# Designing a minibinder against ATPase P

A histidine at the very end of the target chain marks one edge of our site, which runs across a strand and the helices and loops beside it. The target is ATPase P from Actinomycetota, possibly just one domain of it.

Here is the target sequence: MSITIDVPGGSALVLDHLVLDVNGTITNRGVLIPGVAARIARLRETFDVHLLTADTYGTADEISAALDVPAERVTDGVAKVAALQRLGGDSCVAIGNGANDELMLRTVGLGIAVLGPEGASPRTLAAADLVCGSILTALDLLTEPRALTSTLRH

And here is the starting binder, 63 residues long: RKIAIDFPMEFMKQEAAKKSALDFLRYLLERTDDKRSKRIIRSMIKSIEEGTADYINNVVEVN

In silico complex, binder last:
């Protein structure tokens, strides 16, 4: 499945992969943020969902199992971009908040940064196409393509 | 370069989220030459500092 987003300038994005940073993006100190699992379950109907993580807290396998989505361990921003490109970079939407997400968010078809509970790098936030106040807002917009389009155009 | 910003203001009542949002907006302001975008960024900063808006949804053009 995929979503199609009309962006300013008349170009369309066709997005079929959702790529998620883990620590500080969908977790708070290794614990999955309430509300994320339900939203990922819905998004799996539309996207192939993948986790990219340094696994700082050692919980990547638990999160992967809890969400029923694959996880890949990546140690730096270059490795994240390489993984993203293997998934089809221009057809990916990626969500992150950390310093090692800057290059990924600048490169992907749609880059979303979130104000995570563990803080966020201003440089990384500025690399994104969309900056959301929470992971839940970002995930909800991805379930509502017309709302997402409106947010990107405004 | 355009950046869309979507902040539900309820999350900005926490000091950590407020600080992150303000740090980001101030970072952008120094990297924004477009006068309209500067006014928007300054307005967002003021709204967050004062707690006067329920929702922020803007697009800004940065360098």
């Amino acid at each position: 499945m995929s979503i199609t987003i009309d962006v300013p300038g008349g170009s369309a994005l066709v997005l079929d992969h959702l790529v998620l940073d883990v620590n500080g993006t969908i977790t708070n100190r290794g614990v999955l943020i309430p509300g994320v699992a339900a939203r990922i379950a819905r998004l799996r109907e539309t996207f192939d969902v993948h986790l990219l993580t340094a696994d700082t807290y050692g919980t990547a396998d638990e999160i992967s199992a809890a969400l029923d989505v694959p996880a890949e361990r990546v140690t730096d921003g270059v490795a994240k971009v390489a993984a993203l490109q293997r998934l089809g970079g221009d057809s990916c939407v990626a969500i992150g908040n950390g310093a090692n997400d800057e290059l990924m968010l600048r490169t992907v078809g749609l880059g979303i940064a979130v104000l995570g509970p563990e803080g966020a790098s201003p440089r990384t936030l500025a690399a994104a196409d969309l900056v959301c106040g929470s992971i839940l807002t970002a995930l909800d917009l991805l379930t509502e393509p017309r709302a997402l389009t409106s947010t990107l155009r405004h | 370069r355009k950046i869309a910003i979507d902040f539900p203001m309820e999350f900005m009542k926490q000091e950590a989220a407020k600080k992150s949002a303000l740090d980001f907006l101030r970072y952008l302001l120094e990297r924004t030459d477009d006068k309209r975008s500067k006014r928007i960024i300054r307005s967002m900063i003021k709204s967050i500092e004062e707690g006067t808006a329920d929702y922020i949804n803007n697009v800004v053009e940065v360098n």

Structures and outcomes alike are computed, so a model's judgment of the interface, rather than an experiment, settles each comparison.

The binder's first strand pairs with the target's backbone at Asp129, Val131 and Gly133, while its second helix lies against the target helix bearing Pro122 and Ala126. Each round mutates the running best, initially this starting design, and only improvements carry forward.

1. We begin with Arg1Gly and Phe24Tyr. The binder's Arg1, on the first strand, hydrogen bonds to the backbone of target Ala127 and Ala128; its Phe24, on the second helix, rests against target Leu125, Ala126 and Val131. The pair makes a far poorer predicted binder. The model cannot place it reliably, so we have no new contacts to read and cannot apportion blame.

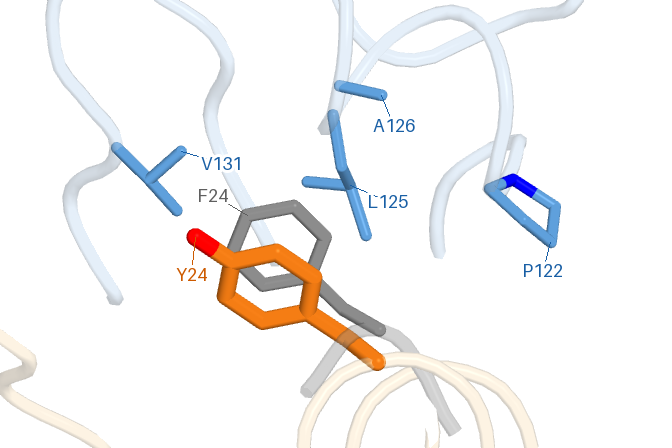
Phe24Tyr near target Leu125, Ala126 and Val131, with the old side chain gray, the new one orange and target residues blue. Each close-up shows one of several predicted models, with close polar atoms joined by dashes; the discussion ignores those that don't recur across predictions.

2. Next come Ala4Glu and Tyr27Trp. Ala4, in the binder's paired strand, touches target Leu130 and Leu152, and Tyr27, on its second helix, covers target Pro122, Arg123 and Ala126. The predicted effect is strongly negative. Tryptophan keeps those partners, while glutamate trades Leu152 for target Thr151. A charge beside leucines may be costly, though the larger ring could also contribute.

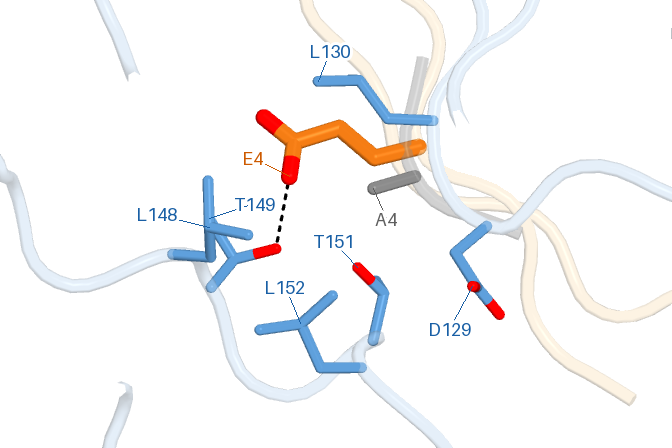
Ala4Glu with target Leu130, Thr151 and Leu152.

3. Asp23Glu lengthens a second-helix residue that only grazes target Pro122. Predicted binding is about the same. Glutamate sits more fully against the proline, but that contact apparently adds little.

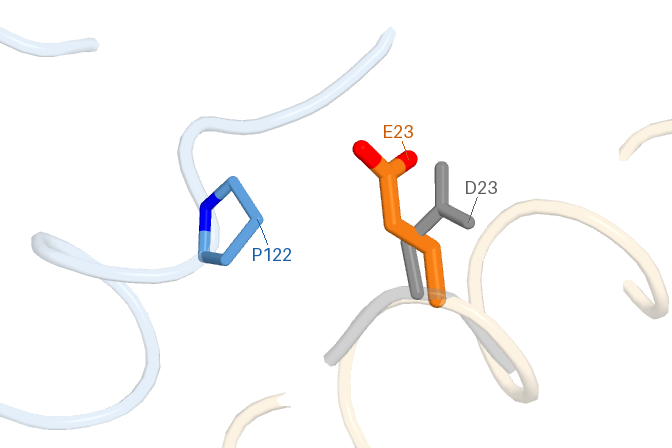
Asp23Glu beside target Pro122.

4. Now take Ile3Thr, on the first strand, where isoleucine leans on target Ala126. This is predicted to weaken binding greatly. Threonine instead hydrogen bonds to the backbone of target Ala128, and the binder's Phe24 also loses touch with Ala126. A polar bond seems a poor substitute for this hydrophobic packing.

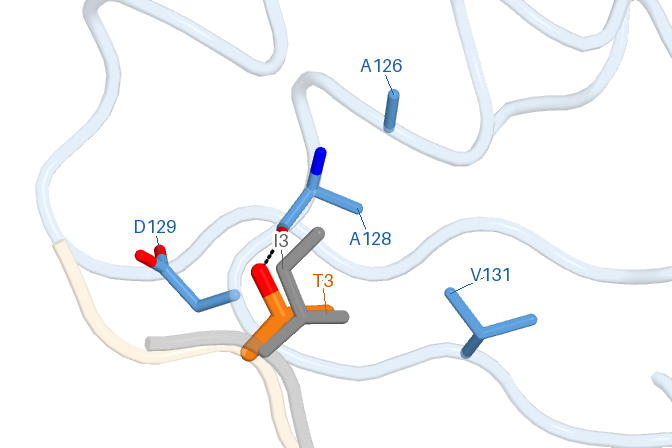
Ile3Thr with target Ala126 and Ala128.

5. Leu28Ala shortens a second-helix side chain that also meets target Ala126. The result is a much poorer predicted binder. Alanine makes no lasting contact with the target, which suggests that Ala126 needs a cover of larger nonpolar side chains.

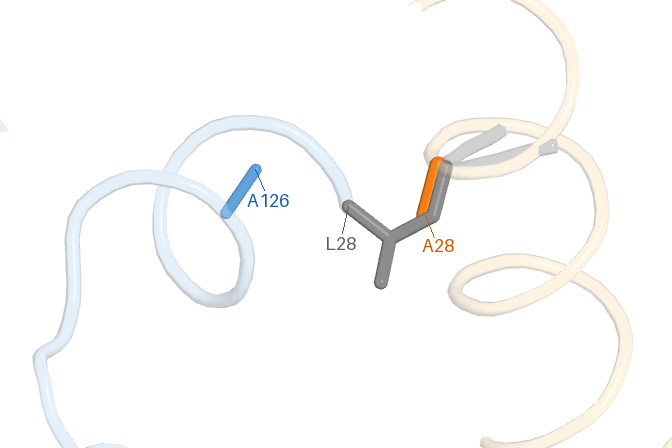
Leu28Ala beside target Ala126.

6. Asp6Lys reverses a charge on the first strand. The aspartate touches target Thr151, and its backbone pairs with target Val131 and Gly133. The predicted effect is neutral, so aspartate stays. Lysine preserves those contacts and reaches target Thr137 and Leu141, without evident benefit here.

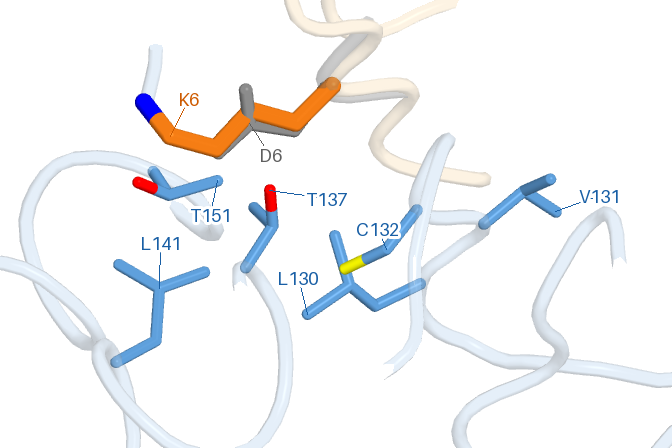
Asp6Lys with target Thr137, Leu141 and Thr151.

7. Arg1Lys and Ala4Val arrive together. The arginine bonds to the backbone of target Ala127 and Ala128, and the alanine meets target Leu130 and Leu152. Binding is predicted to weaken. Lysine loses the Ala128 bond, while valine keeps both leucines and adds target Thr151. Its branched side chain may crowd the strand pairing, although this round alone cannot separate the mutations.

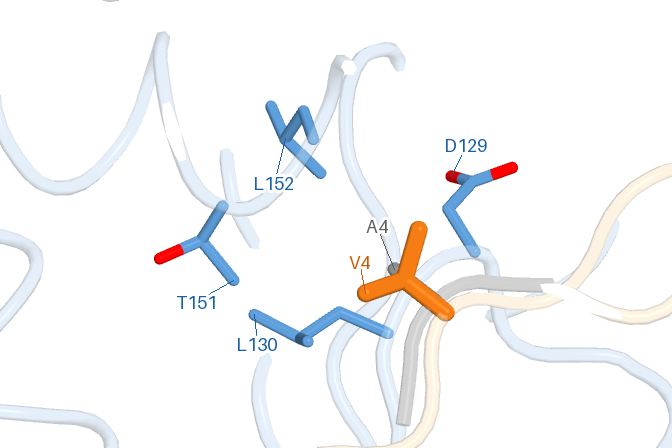
Ala4Val among target Leu130, Thr151 and Leu152.

8. Consider Arg1Asn with Ala21Val. The first replaces that same backbone-bonding arginine; the second enlarges a second-helix alanine that brushes target Leu115. We get a far poorer predicted binder. No dependable arrangement of the complex emerges, so contacts cannot explain the loss.

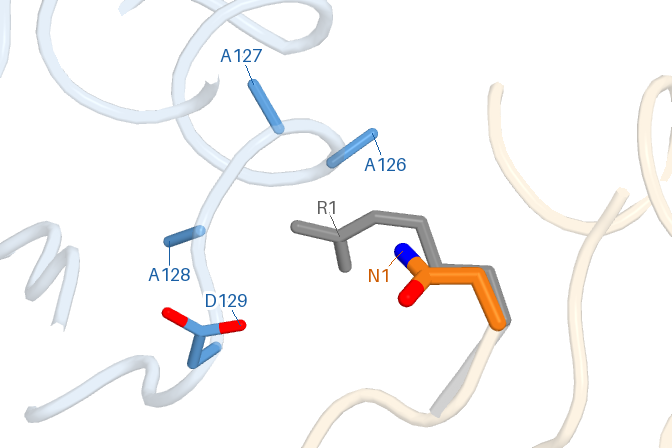
Arg1Asn near target Ala127, Ala128 and Asp129.

9. Ala4Tyr puts a ring where the binder's methyl group meets target Leu130 and Leu152. The predicted effect is large and negative. Yet tyrosine keeps the strand pairing, adds target Thr151 and His154, and hydrogen bonds to the Leu152 backbone. The binder's Asp6 loses Thr151, hinting that bulk here disturbs the surrounding fit. More contacts need not mean a better interface.

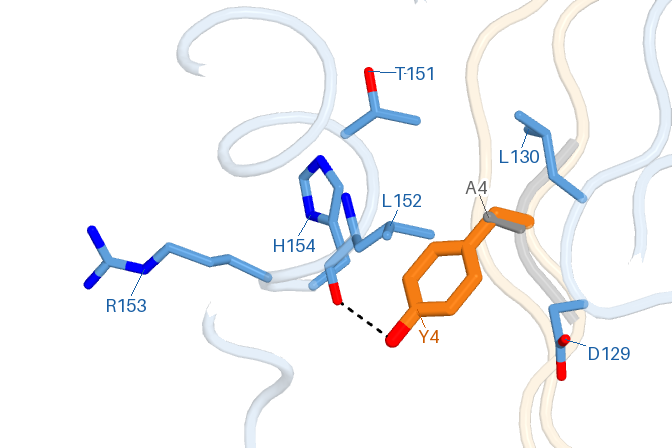
Ala4Tyr with target Leu130, Leu152 and His154.

10. Ala4Arg replaces the same alanine beside the target's leucines, while Phe11Glu replaces a first-helix ring resting on target Ser134. Together they give a poorer predicted binder. Arginine loses target Leu152 and bonds to the backbone of target Ala147; glutamate hydrogen bonds to Ser134. Given the earlier substitutions at position 4, arginine is the likelier culprit.

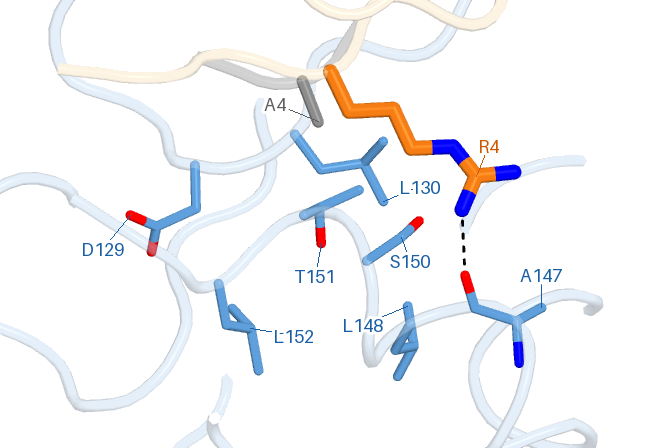
Ala4Arg with target Leu130, Ala147, Thr151 and Leu152.

11. Here is Arg1Lys alone. Besides its bonds to the target backbone, the arginine sits near the like charge of target Arg106. Predicted binding is essentially unchanged. Lysine bonds to target Ala127 and Ala128 and adds a salt bridge with target Asp129. That tolerance points toward valine, or the combination, as the trouble in round 7.

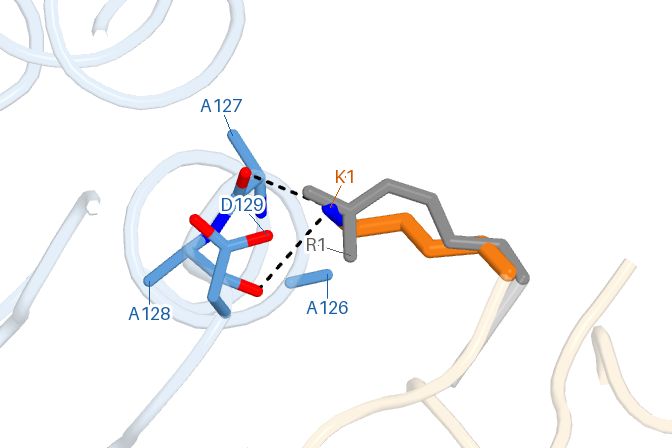
Arg1Lys beside target Ala127, Ala128 and Asp129.

12. Phe11Glu now comes with Ala16Val. The phenylalanine lies against target Ser134, while the alanine, on the second helix, has no consistent target partner. This is a better predicted binder, and both mutations enter the running best. Glutamate hydrogen bonds to target Ser134 and Thr137, and valine reaches target Pro117. A carboxylate plausibly suits those hydroxyls, and valine the nonpolar proline ring, but neither mutation is tested alone.

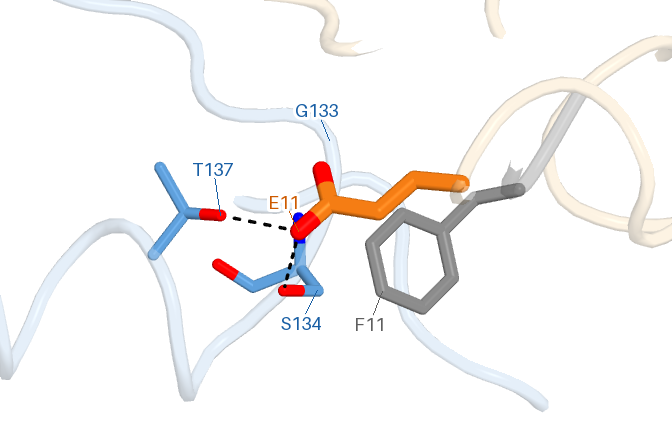
Phe11Glu with target Gly133, Ser134 and Thr137.

13. Asp23Met revisits the binder residue that skims target Pro122. The predicted effect is negligible. Methionine settles against the proline much as glutamate does, so this position appears fairly indifferent to charge.

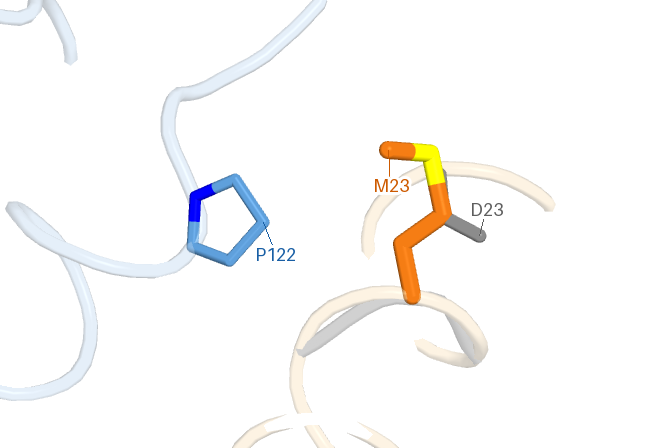
Asp23Met beside target Pro122.

14. We turn to Asp6Thr and Tyr27Arg. The aspartate contacts target Thr151, and the tyrosine spans target Pro122, Arg123 and Ala126. The pair is predicted to weaken binding sharply. Threonine keeps the backbone pairing but loses Thr151. Arginine brings positive charge near Arg123, and binder positions 24, 27 and 28 all lose Ala126. Repulsion and lost packing are plausible causes, though threonine may share responsibility.

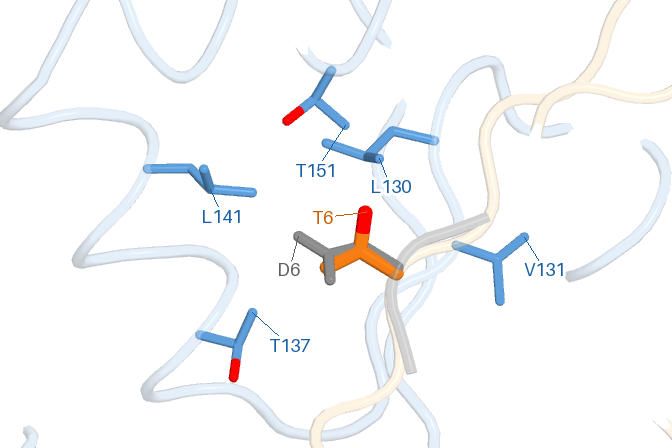
Asp6Thr with target Val131, Thr137 and Thr151.

15. Asp6Lys returns, again replacing the aspartate beside target Thr151, now in a binder carrying Glu11 and Val16. It is predicted to strengthen binding and joins the running best. Lysine lies along target Thr137, Leu141 and Thr151, just as in round 6, so these contacts do not explain the difference. Perhaps the binder's Glu11, which also reaches Thr137, favors a positive neighbor over a negative one.

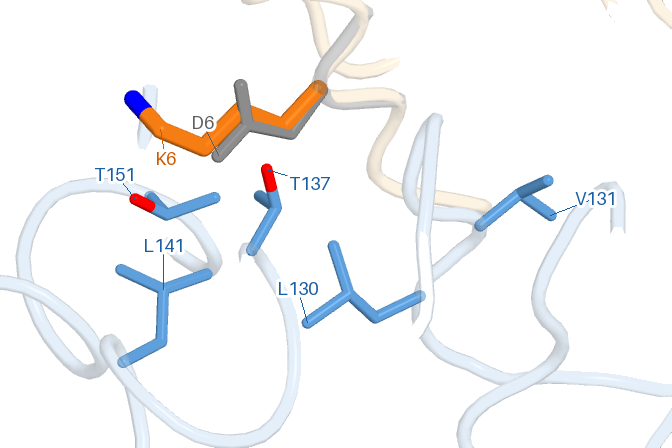
Asp6Lys among target Val131, Thr137, Leu141 and Thr151.

16. Tyr27Phe removes the hydroxyl from the ring over target Pro122, Arg123 and Ala126, while Asn57Ser shortens a second-strand residue that touches and hydrogen bonds to target His154. Predicted binding holds about level, and neither is kept. Phenylalanine retains the ring's partners, whereas serine only grazes target Thr151 and His154. The hydroxyl and the histidine bond both look dispensable, at least in combination.

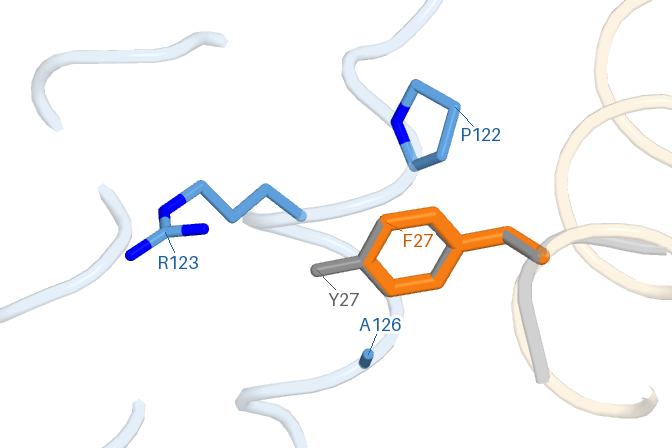
Tyr27Phe with target Pro122, Arg123 and Ala126.

17. Phe24Tyr, by itself, adds a hydroxyl to the ring lodged against target Leu125, Ala126 and Val131. The predicted effect is severely negative. The binder shifts, tyrosine meets target Leu115 instead, and the binder's Ser20 loses its hydrogen bond to the backbone of target Ala120. This hydrophobic patch probably cannot accommodate the extra polar group.

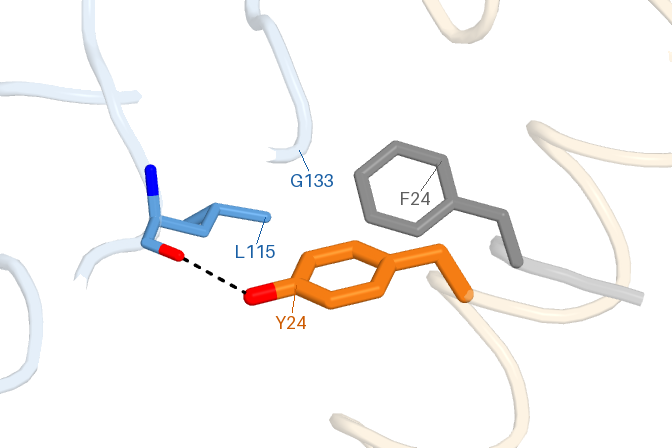
Phe24Tyr near target Leu115 and Gly133, with the old binder superimposed on the new pose.

The best design overall comes from round 15 and carries Asp6Lys, Phe11Glu and Ala16Val. It is a far better predicted binder than the start, with a confidently modelled interface.

Here is its sequence: RKIAIKFPMEEMKQEVAKKSALDFLRYLLERTDDKRSKRIIRSMIKSIEEGTADYINNVVEVN

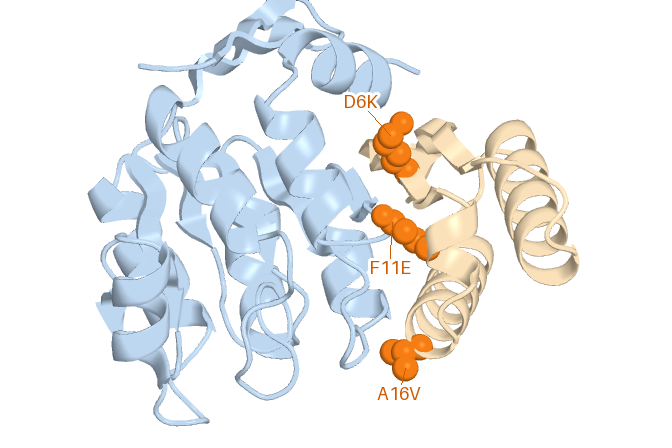
The whole final complex, target pale blue and binder pale orange, with the side chains from Asp6Lys, Phe11Glu and Ala16Val as orange spheres.

So what does this target want? The predictions favor a binder strand paired with target Asp129, Val131 and Gly133, with a small alanine at binder position 4. They also favor hydrophobic cover around target Ala126, supplied by the binder's Ile3, Phe24, Leu28 and a tyrosine or phenylalanine at 27. The binder's Phe7 contacts target Leu115 and Val131, though no round tests it.

Around that core, they favor arginine or lysine at binder position 1, the combination of Glu11 facing the target's hydroxyls and Val16 against its Pro117, and, with that pair present, Lys6. Binder position 23 tolerates both substitutions tried. The predictions argue against bulk at position 4, added polarity at 3 or 24, and shortening at 28. Less certainly, because the evidence comes from paired mutations, they discourage short residues at position 1 and a positive charge facing target Arg123.